The target is a flavodoxin domain-containing protein from Mucilaginibacter, or possibly just one domain of it. The site was a helical stretch with exposed aromatic and aliphatic side chains and lysines nearby.

Target sequence: MKGIIIYKGKYGATAQYAAWLAEALCLPVIDVDQRAPGDLSAYDYVIIGSPVYVGKLLLRDWLHKNASMLQGKKVFLFIVSSAADGDKPRQEAVIKANIPDELARDYSIYFARGRVIVNKLSWTDKLIVKIGAFLEKDPQKKAVMRRGFDGMKRENINSLIKSVLQYSNSEALL

Starting minibinder, 73 residues: NKEFYKEFFEFLEEFLEGVKEQIKEIKKKAKKDDDDDKEDLKKALKEFKESLQNMAEAFLAALKKPLKEEKKQ

Modelled complex:
């Protein structure tokens, strides 16, 4: 079976996960901001990566525009988000807000912790984080938002890797 | 409530100053005339649009709580 990794990122966390996936799975990688993926007819499955900002997948518009091109293919979606820590209600809210129900039923969706390096954020993202921290009532979460965090680990994508290998190997017996 | 609106307007003024600075940078890119600079300009404009949309959503979300509380009395 043939697969491809397609991602959209902003600060490097999604690109790093895509690079780790490509290394582990021996798959090509496309950054949609650098080049269009072209005709996907050669691929049986697609791994799609995006971070979430203010509840919106960065790749949301791309995903909606290209949904027909993904028809008939197995889609693995990894979402870089703080919701990765087992926050099921937030995970479901992200999915519902960004992915049409008919597509979400067929996608295999994974959440992975990202990182926020505050002094490397754009001026608008710094301000968005300031507003979010101001609204946050939990003092521990407020402090984390203000100082940043790095939750990036290669192990964060192990379950995704296992699922892709199980899917691709189930067809390899043909 | 009063401290909330003070902080909100400080964020809003910070946003407006940032927009002014970003417009200056976009104008500088628009004066350059080569293919790499034209692609950089298109990318910068798209990112600016997306940032404005996200910022508008953040300010609207911040206002929803006080406005909902006022409607409830």
């Amino acid at each position: 079976m043939k697969g491809i990794i397609i991602y959209k990122g902003k600060y490097g966390a999604t690109a790093q996960y895509a690079a780790w996936l490509a290394e582990a799975l021996c798959l090509p990688v496309i950054d949609v901001d650098q080049r269009a993926p072209g005709d996907l007819s050669a691929y049986d499955y697609v791994i799609i990566g995006s971070p979430v900002y203010v509840g919106k997948l960065l790749l949301r518009d791309w995903l909606h525009k290209n949904a027909s091109m993904l028809q008939g293919k197995k889609v693995f979606l990894f979402i870089v988000s703080s919701a990765a820590d087992g926050d099921k209600p937030r995970q479901e809210a992200v999915i519902k807000a960004n992915i049409p129900d008919e597509l979400a039923r067929d996608y295999s969706i994974y959440f992975a912790r990202g990182r926020v390096i505050v002094n490397k954020l754009s001026w608008t993202d710094k301000l968005i984080v300031k507003i979010g921290a101001f609204l946050e009532k939990d003092p521990q979460k407020k402090a984390v938002m203000r100082r940043g965090f790095d939750g990036m680990k290669r192990e964060n994508i192990n379950s995704l890797i296992k699922s892709v290998l199980q899917y691709s190997n189930s067809e390899a017996l043909l | 409530n009063k401290e909330f609106y003070k902080e909100f307007f400080e964020f809003l003024e910070e946003f407006l100053e940032g927009v002014k600075e970003q417009i200056k940078e976009i104008k500088k890119k628009a004066k350059k005339d080569d293919d790499d600079d034209k692609e950089d300009l298109k990318k910068a404009l798209k990112e600016f649009k997306e940032s404005l949309q996200n910022m508008a959503e953040a300010f609207l979300a911040a206002l929803k709580k006080p406005l909902k509380e006022e409607k409830k009395q």

Two binder helices lay against the target from Trp123 to Leu135. Each round altered the best design so far, the parent. All structures and binding changes here were computed, and none was measured at the bench.

## Round 1

Glu14→Arg changed a residue in the binder's first helix that rested on target Leu127 and formed a salt bridge with Lys130. With arginine there, the binder was predicted to underperform the parent badly. No reliable pose emerged, probably because the substitution put a positive charge beside the lysine. The parent stayed.

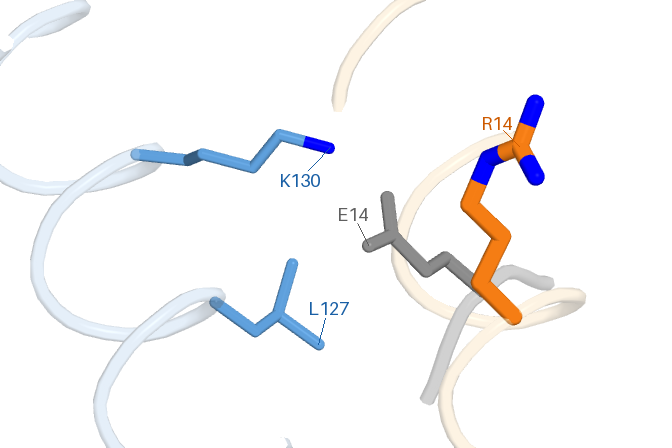
Glu14→Arg laid onto the parent's pose, with the old side chain gray, the new one orange and target Leu127 and Lys130 blue. These views use one predicted model apiece and draw its polar contacts as dashes; some don't hold up in repeat predictions, and the text doesn't count them.

## Round 2

Phe11→Trp/Phe15→Tyr enlarged two first-helix aromatics. Phe11 sat among target Leu127, Lys130, Ile131 and Phe134, while Phe15 touched Trp123 and Leu127. One would expect this variant to bind far more weakly than the parent. It could not be placed with confidence and was dropped. Extra bulk or polarity may have spoiled the fit at either position.

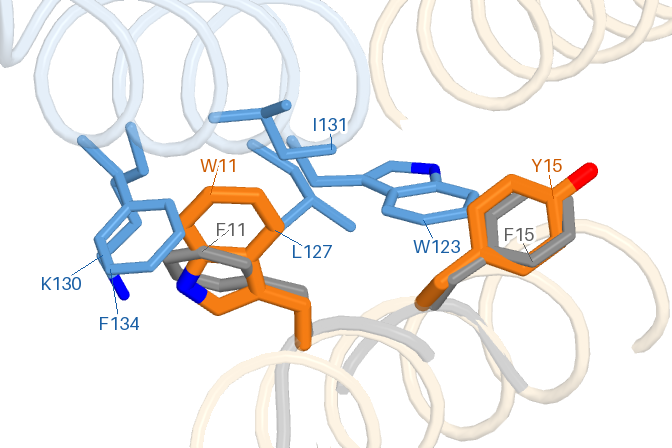
Phe11→Trp/Phe15→Tyr laid onto the parent's pose, with target Trp123, Leu127, Lys130, Ile131 and Phe134.

## Round 3

Ala61→Gln lengthened a second-helix residue that had no consistent contact with the target. Next to the parent, the variant was predicted to bind about equally well. The glutamine only grazed target Val54, apparently too lightly to matter, and was not kept.

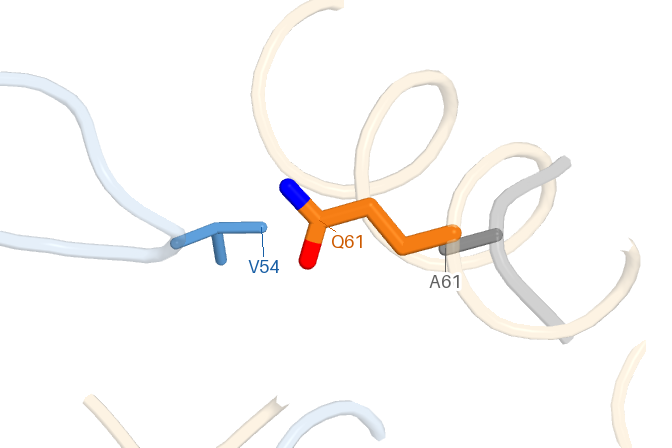
Ala61→Gln beside target Val54.

## Round 4

Glu14→Asn/Ser51→Leu removed the acid paired with target Lys130 and replaced a second-helix serine lying against Thr124. Once these substitutions were made, the modelled interaction was severely undermined. There was no dependable pose, and the parent stood. The missing charge pair would fit round 1, though leucine might also have crowded the threonine.

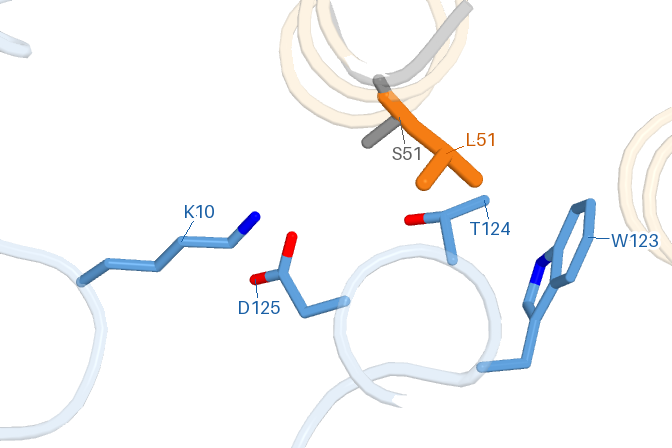
Ser51→Leu laid onto the parent's pose, near target Lys10, Trp123, Thr124 and Asp125.

## Round 5

Gln22→Arg replaced a first-helix hydrogen-bond partner of target Trp123. This variant was computed to be a much weaker binder than the parent. Its placement was uncertain and it was discarded. Arginine cannot accept a hydrogen bond from the indole NH, and its charge may also have been unwelcome on this lysine-rich surface.

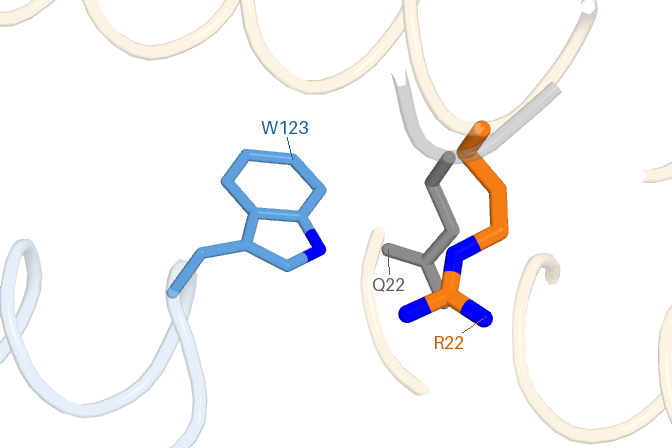
Gln22→Arg beside target Trp123.

## Round 6

Ser51→Asn/Pro66→Leu changed the serine against target Thr124 and a second-helix proline with no stable target contact. With both included, the binder was predicted to outbind the parent, and it became the new parent.

Asn51 kept the packing on Thr124 and added a hydrogen bond, while Leu66 made no lasting contact. Binder Phe4 gained target Leu135, and Phe15 lost Leu127. The new bond could have helped, as could removing a proline from a helix, but the two were never tested apart.

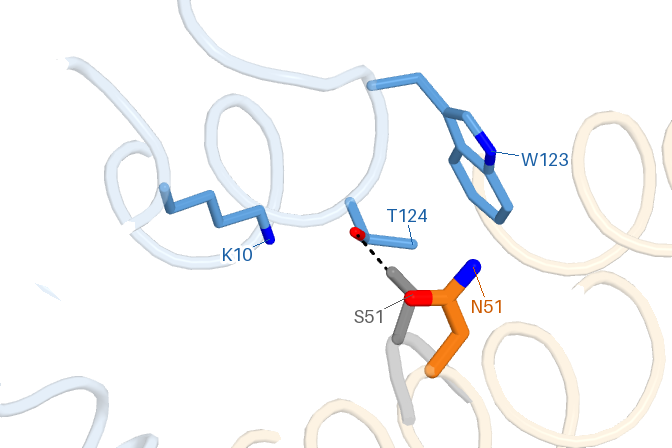
Ser51→Asn with target Lys10, Trp123 and Thr124.

## Round 7

Glu14→Asp/Glu69→Asp shortened two binder acids, which formed salt bridges with target Lys130 and Lys137 respectively. One would expect weaker binding than the parent's, so neither went forward. Asp14 retained both its bridge and its contact with Leu127, but Asp69 no longer reached the target. That lost bridge was the visible cost, although a poorer fit at 14 could have contributed.

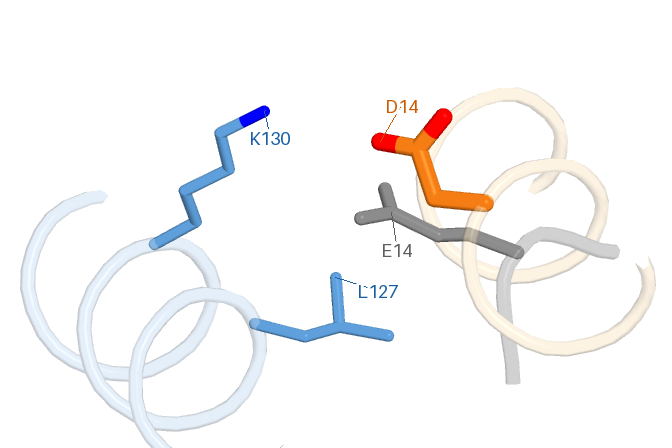
Glu14→Asp with target Leu127 and Lys130.

## Round 8

Phe59→Leu/Ala62→Gln altered second-helix residues lying on target Ile131 and Leu135 respectively. Next to the parent, predicted binding was far worse. No trustworthy complex was obtained, and the pair was dropped. A smaller side chain at 59 or a larger, polar one at 62 might have disturbed the hydrophobic packing.

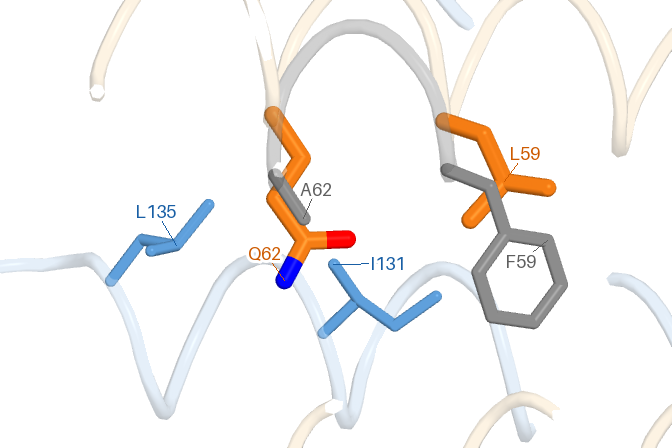
Phe59→Leu/Ala62→Gln with target Ile131 and Leu135.

## Round 9

Phe11→Gly/Met55→Ala cut back the ring between target Leu127 and Phe134, along with a second-helix methionine covering Thr124, Leu127 and Ile128. Once both were made, the computed interaction was drastically weakened. The variant had no well-defined pose and was set aside. Together the substitutions presumably hollowed out the middle of the interface, and glycine may also have loosened the helix.

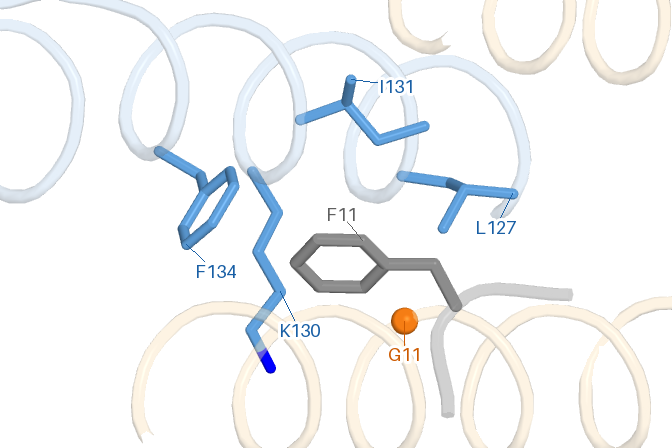
Phe11→Gly with target Leu127, Lys130, Ile131 and Phe134.

## Round 10

Ala62→Glu changed only the binder alanine against target Leu135. As a variant of the parent, it was predicted to be a far weaker binder. It could not be positioned reliably and was not kept. With round 8, this suggested that a long polar side chain, charged or neutral, fitted poorly so close to the target's hydrophobic face.

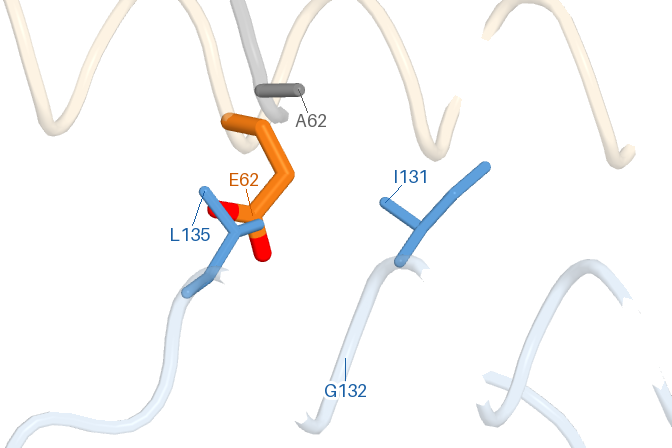
Ala62→Glu laid onto the parent's pose, with target Ile131, Gly132 and Leu135.

## Round 11

Glu7→Leu/Gly18→Asn changed first-helix residues that leaned on target Phe134 and brushed Trp123 respectively. With this pair, the binder was expected to fall far short of the parent, which was retained. No credible pose was available to explain why. Losing an acid near a basic surface and crowding the tryptophan were both possibilities.

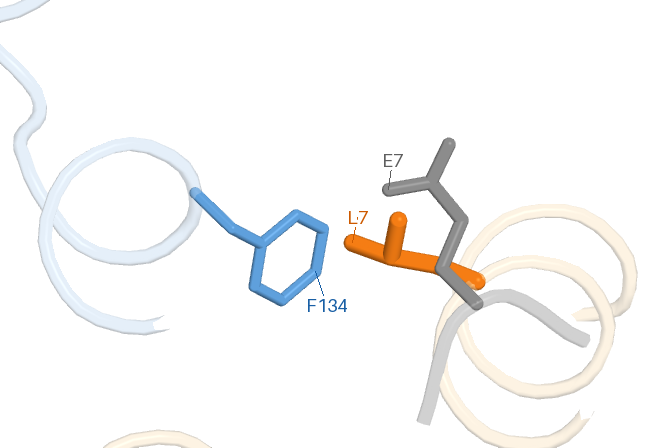
Glu7→Leu beside target Phe134.

## Round 12

Phe15→Tyr/Met55→Tyr replaced the binder ring on target Trp123 and the methionine over Thr124, Leu127 and Ile128. One would expect this variant to bind less tightly than the parent, and it went no further.

Tyr15 touched Trp123 and Leu127, while Tyr55 shifted to Leu127 and Ile131, leaving Thr124 and Ile128. Binder Phe59 lost Ile131, Phe4 lost Leu135, and Lys65 lost a hydrogen bond to the Leu135 backbone. The ring at 55 may have displaced its neighbours, though Tyr15 could share the blame.

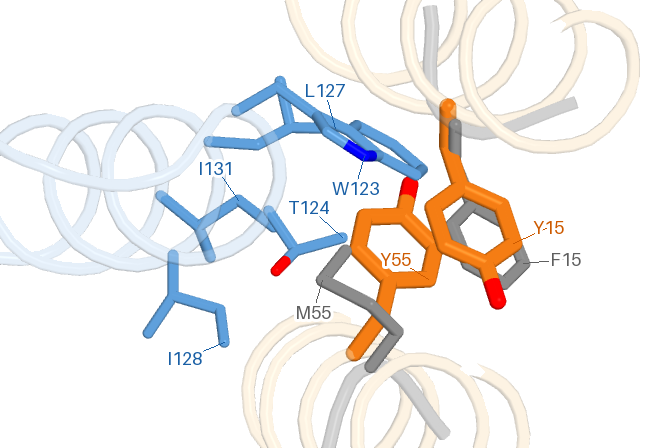
Phe15→Tyr/Met55→Tyr with target Trp123, Thr124, Leu127, Ile128 and Ile131.

## Round 13

Phe4→Arg/Lys65→Gln changed both helices at one end of the site. Phe4 lay on target Phe134 and Leu135, and Lys65 rested on Leu135 and hydrogen-bonded to its backbone. Next to the parent, the variant was predicted to bind better, and both substitutions were carried forward.

Arg4 still lay against Phe134 and now hydrogen-bonded to its backbone, while Gln65 kept the packing on Leu135. Binder Phe15 regained Leu127, and Leu66 reached Phe134. Arginine may have suited the exposed backbone carbonyl, and glutamine may have eased repulsion from target Lys137, but their contributions were not separated.

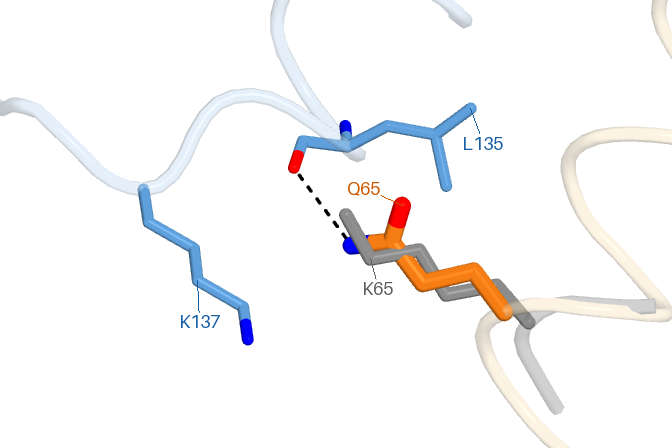
Lys65→Gln with target Leu135 and Lys137.

## Round 14

Gln22→Glu/Met55→Leu replaced a glutamine that by now only skimmed target Trp123, and the methionine on Thr124, Leu127 and Ile128. Once these were made, the modelled interaction was strengthened, giving a new parent.

Glu22 hydrogen-bonded to Trp123, and Leu55 added that tryptophan to the methionine's contacts. Binder Glu7 formed a salt bridge with Arg146 and Glu14 settled against Lys130, although Ala62 lost Leu135 and Arg4 came near the like-charged Lys142. A stronger acceptor and a compact branched side chain could each have improved the fit around the indole.

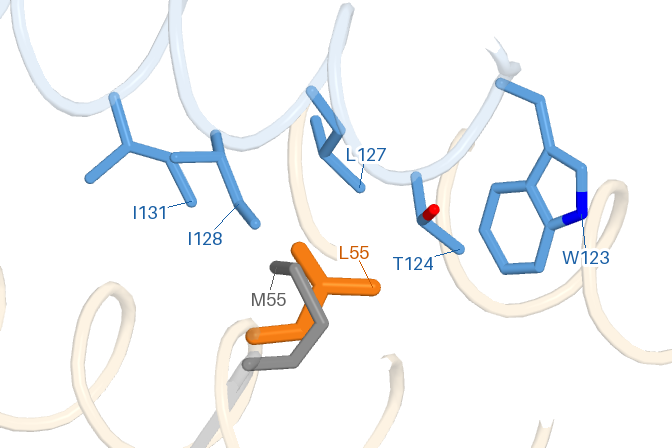
Met55→Leu with target Trp123, Thr124, Leu127, Ile128 and Ile131.

## Round 15

Arg4→Gln/Glu22→Ile replaced the binder residues hydrogen-bonded to the target Phe134 backbone and to Trp123. This variant was computed to be a weaker binder than the parent and was dropped. Both new side chains touched the same aromatics, but neither hydrogen bond survived, nor did one from binder Asn54 to target Lys56. These losses apparently outweighed any relief from removing the positive charge near Lys142.

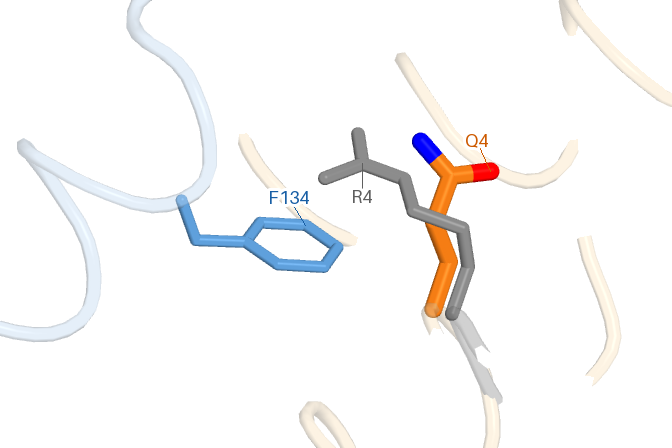
Arg4→Gln beside target Phe134.

## Round 16

Phe59→Leu, this time alone, shrank a binder side chain lying on target Leu127 and Ile131. With leucine there, the binder was predicted to track the parent closely, and the parent stayed. Leu59 held Ile131 but not Leu127, which Phe15 also lost. An aliphatic residue thus seemed sufficient, pointing to Ala62→Gln as the likelier problem in round 8, albeit in a different parent.

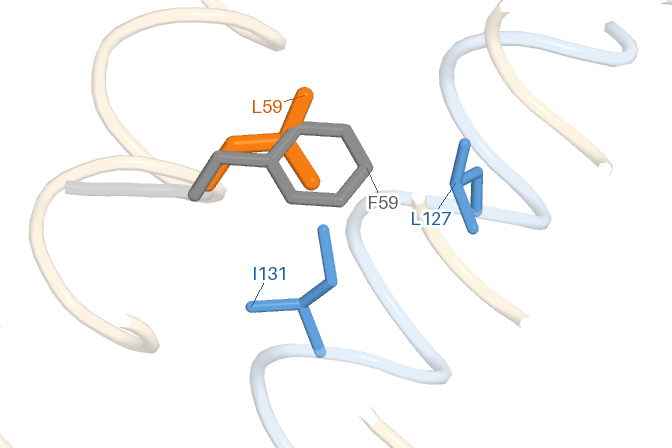
Phe59→Leu with target Leu127 and Ile131.

## Round 17

Phe11→Thr/Glu22→Ile replaced the ring among target Leu127, Lys130, Ile131 and Phe134, and the acid bonded to Trp123. One would expect much weaker binding than the parent's, and the pair was discarded.

Thr11 hardly reached the target, and Ile22 touched Trp123 without a hydrogen bond. Binder Phe8 picked up Phe134, but Glu14, Leu55 and Phe59 each lost some packing. Ile22 had also appeared in the milder decline of round 15, so the missing ring was probably the larger cost.

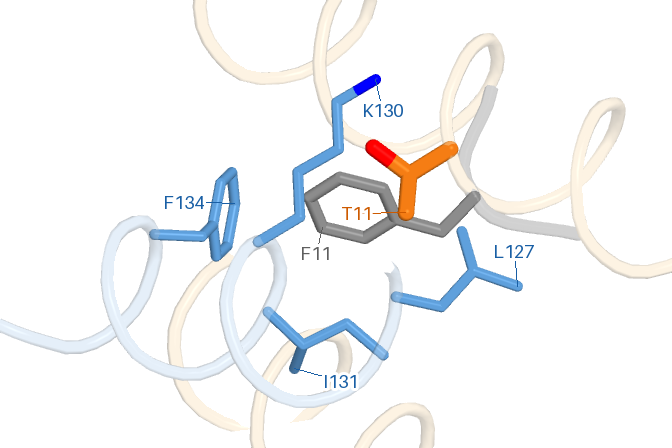
Phe11→Thr with target Leu127, Lys130, Ile131 and Phe134.

## Round 18

Ala58→Phe enlarged a second-helix residue that touched target Ile131. Next to the parent, the variant was predicted to bind better, and it was kept. The ring spread across target Val54, Ile128, Ile131 and Gly132, while binder Asn54 lost its hydrogen bond to target Lys56. As the sole substitution, it could be credited with the gain, probably because it filled hydrophobic space left open beside the glycine.

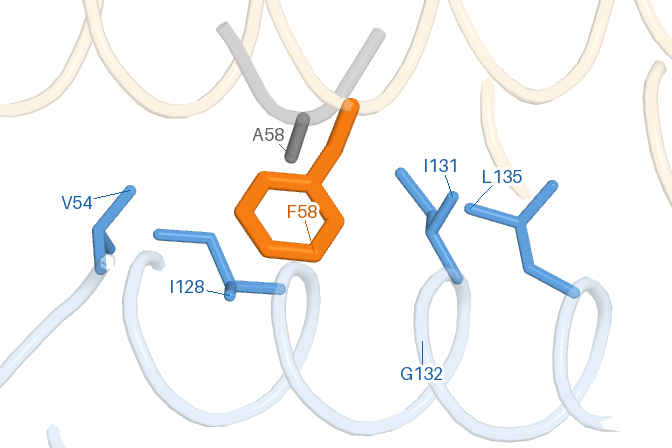
Ala58→Phe with target Val54, Ile128, Ile131, Gly132 and Leu135.

## The final design

The best design came from round 18 and carried Phe4→Arg/Gln22→Glu/Ser51→Asn/Met55→Leu/Ala58→Phe/Lys65→Gln/Pro66→Leu. It had a confidently modelled interface and was predicted to bind far better than the start.

Final sequence: NKERYKEFFEFLEEFLEGVKEEIKEIKKKAKKDDDDDKEDLKKALKEFKENLQNLAEFFLAALKQLLKEEKKQ

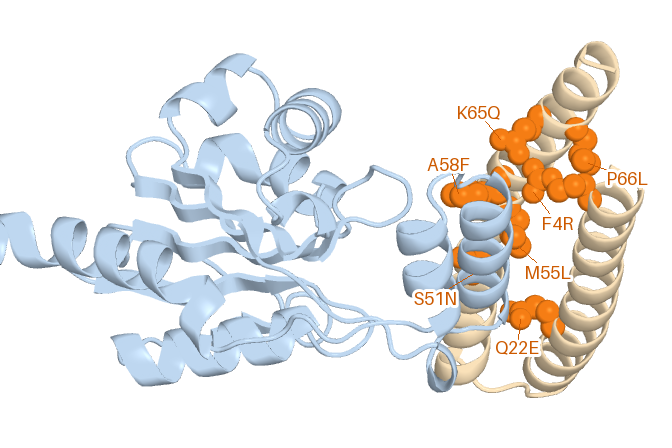
The final complex, with the target pale blue, the binder pale orange and side chains that differ from the start as orange spheres.

## What this target wants

The predictions favored a closely fitted hydrophobic centre over target Leu127, Ile128 and Ile131. In the binder, that meant phenylalanine at 11, 15 and 58, leucine at 55, either of these at 59, and a small alanine at 62.

Around that centre, they favored glutamate at binder position 14 for target Lys130 and at 7 for Arg146, an acceptor such as glutamate at 22 for Trp123, and asparagine at 51 for Thr124. Arg4 and Gln65 supplied hydrogen bonds to the target backbone at Phe134 and Leu135 in the final model. Many of these preferences rested on paired substitutions and so remained tentative.

The clearest things to avoid were arginine at 14 or 22 and a long polar side chain at 62. Designs that shrank or enlarged Phe11, or put alanine or tyrosine at 55, were also predicted to bind more weakly, though always alongside another change.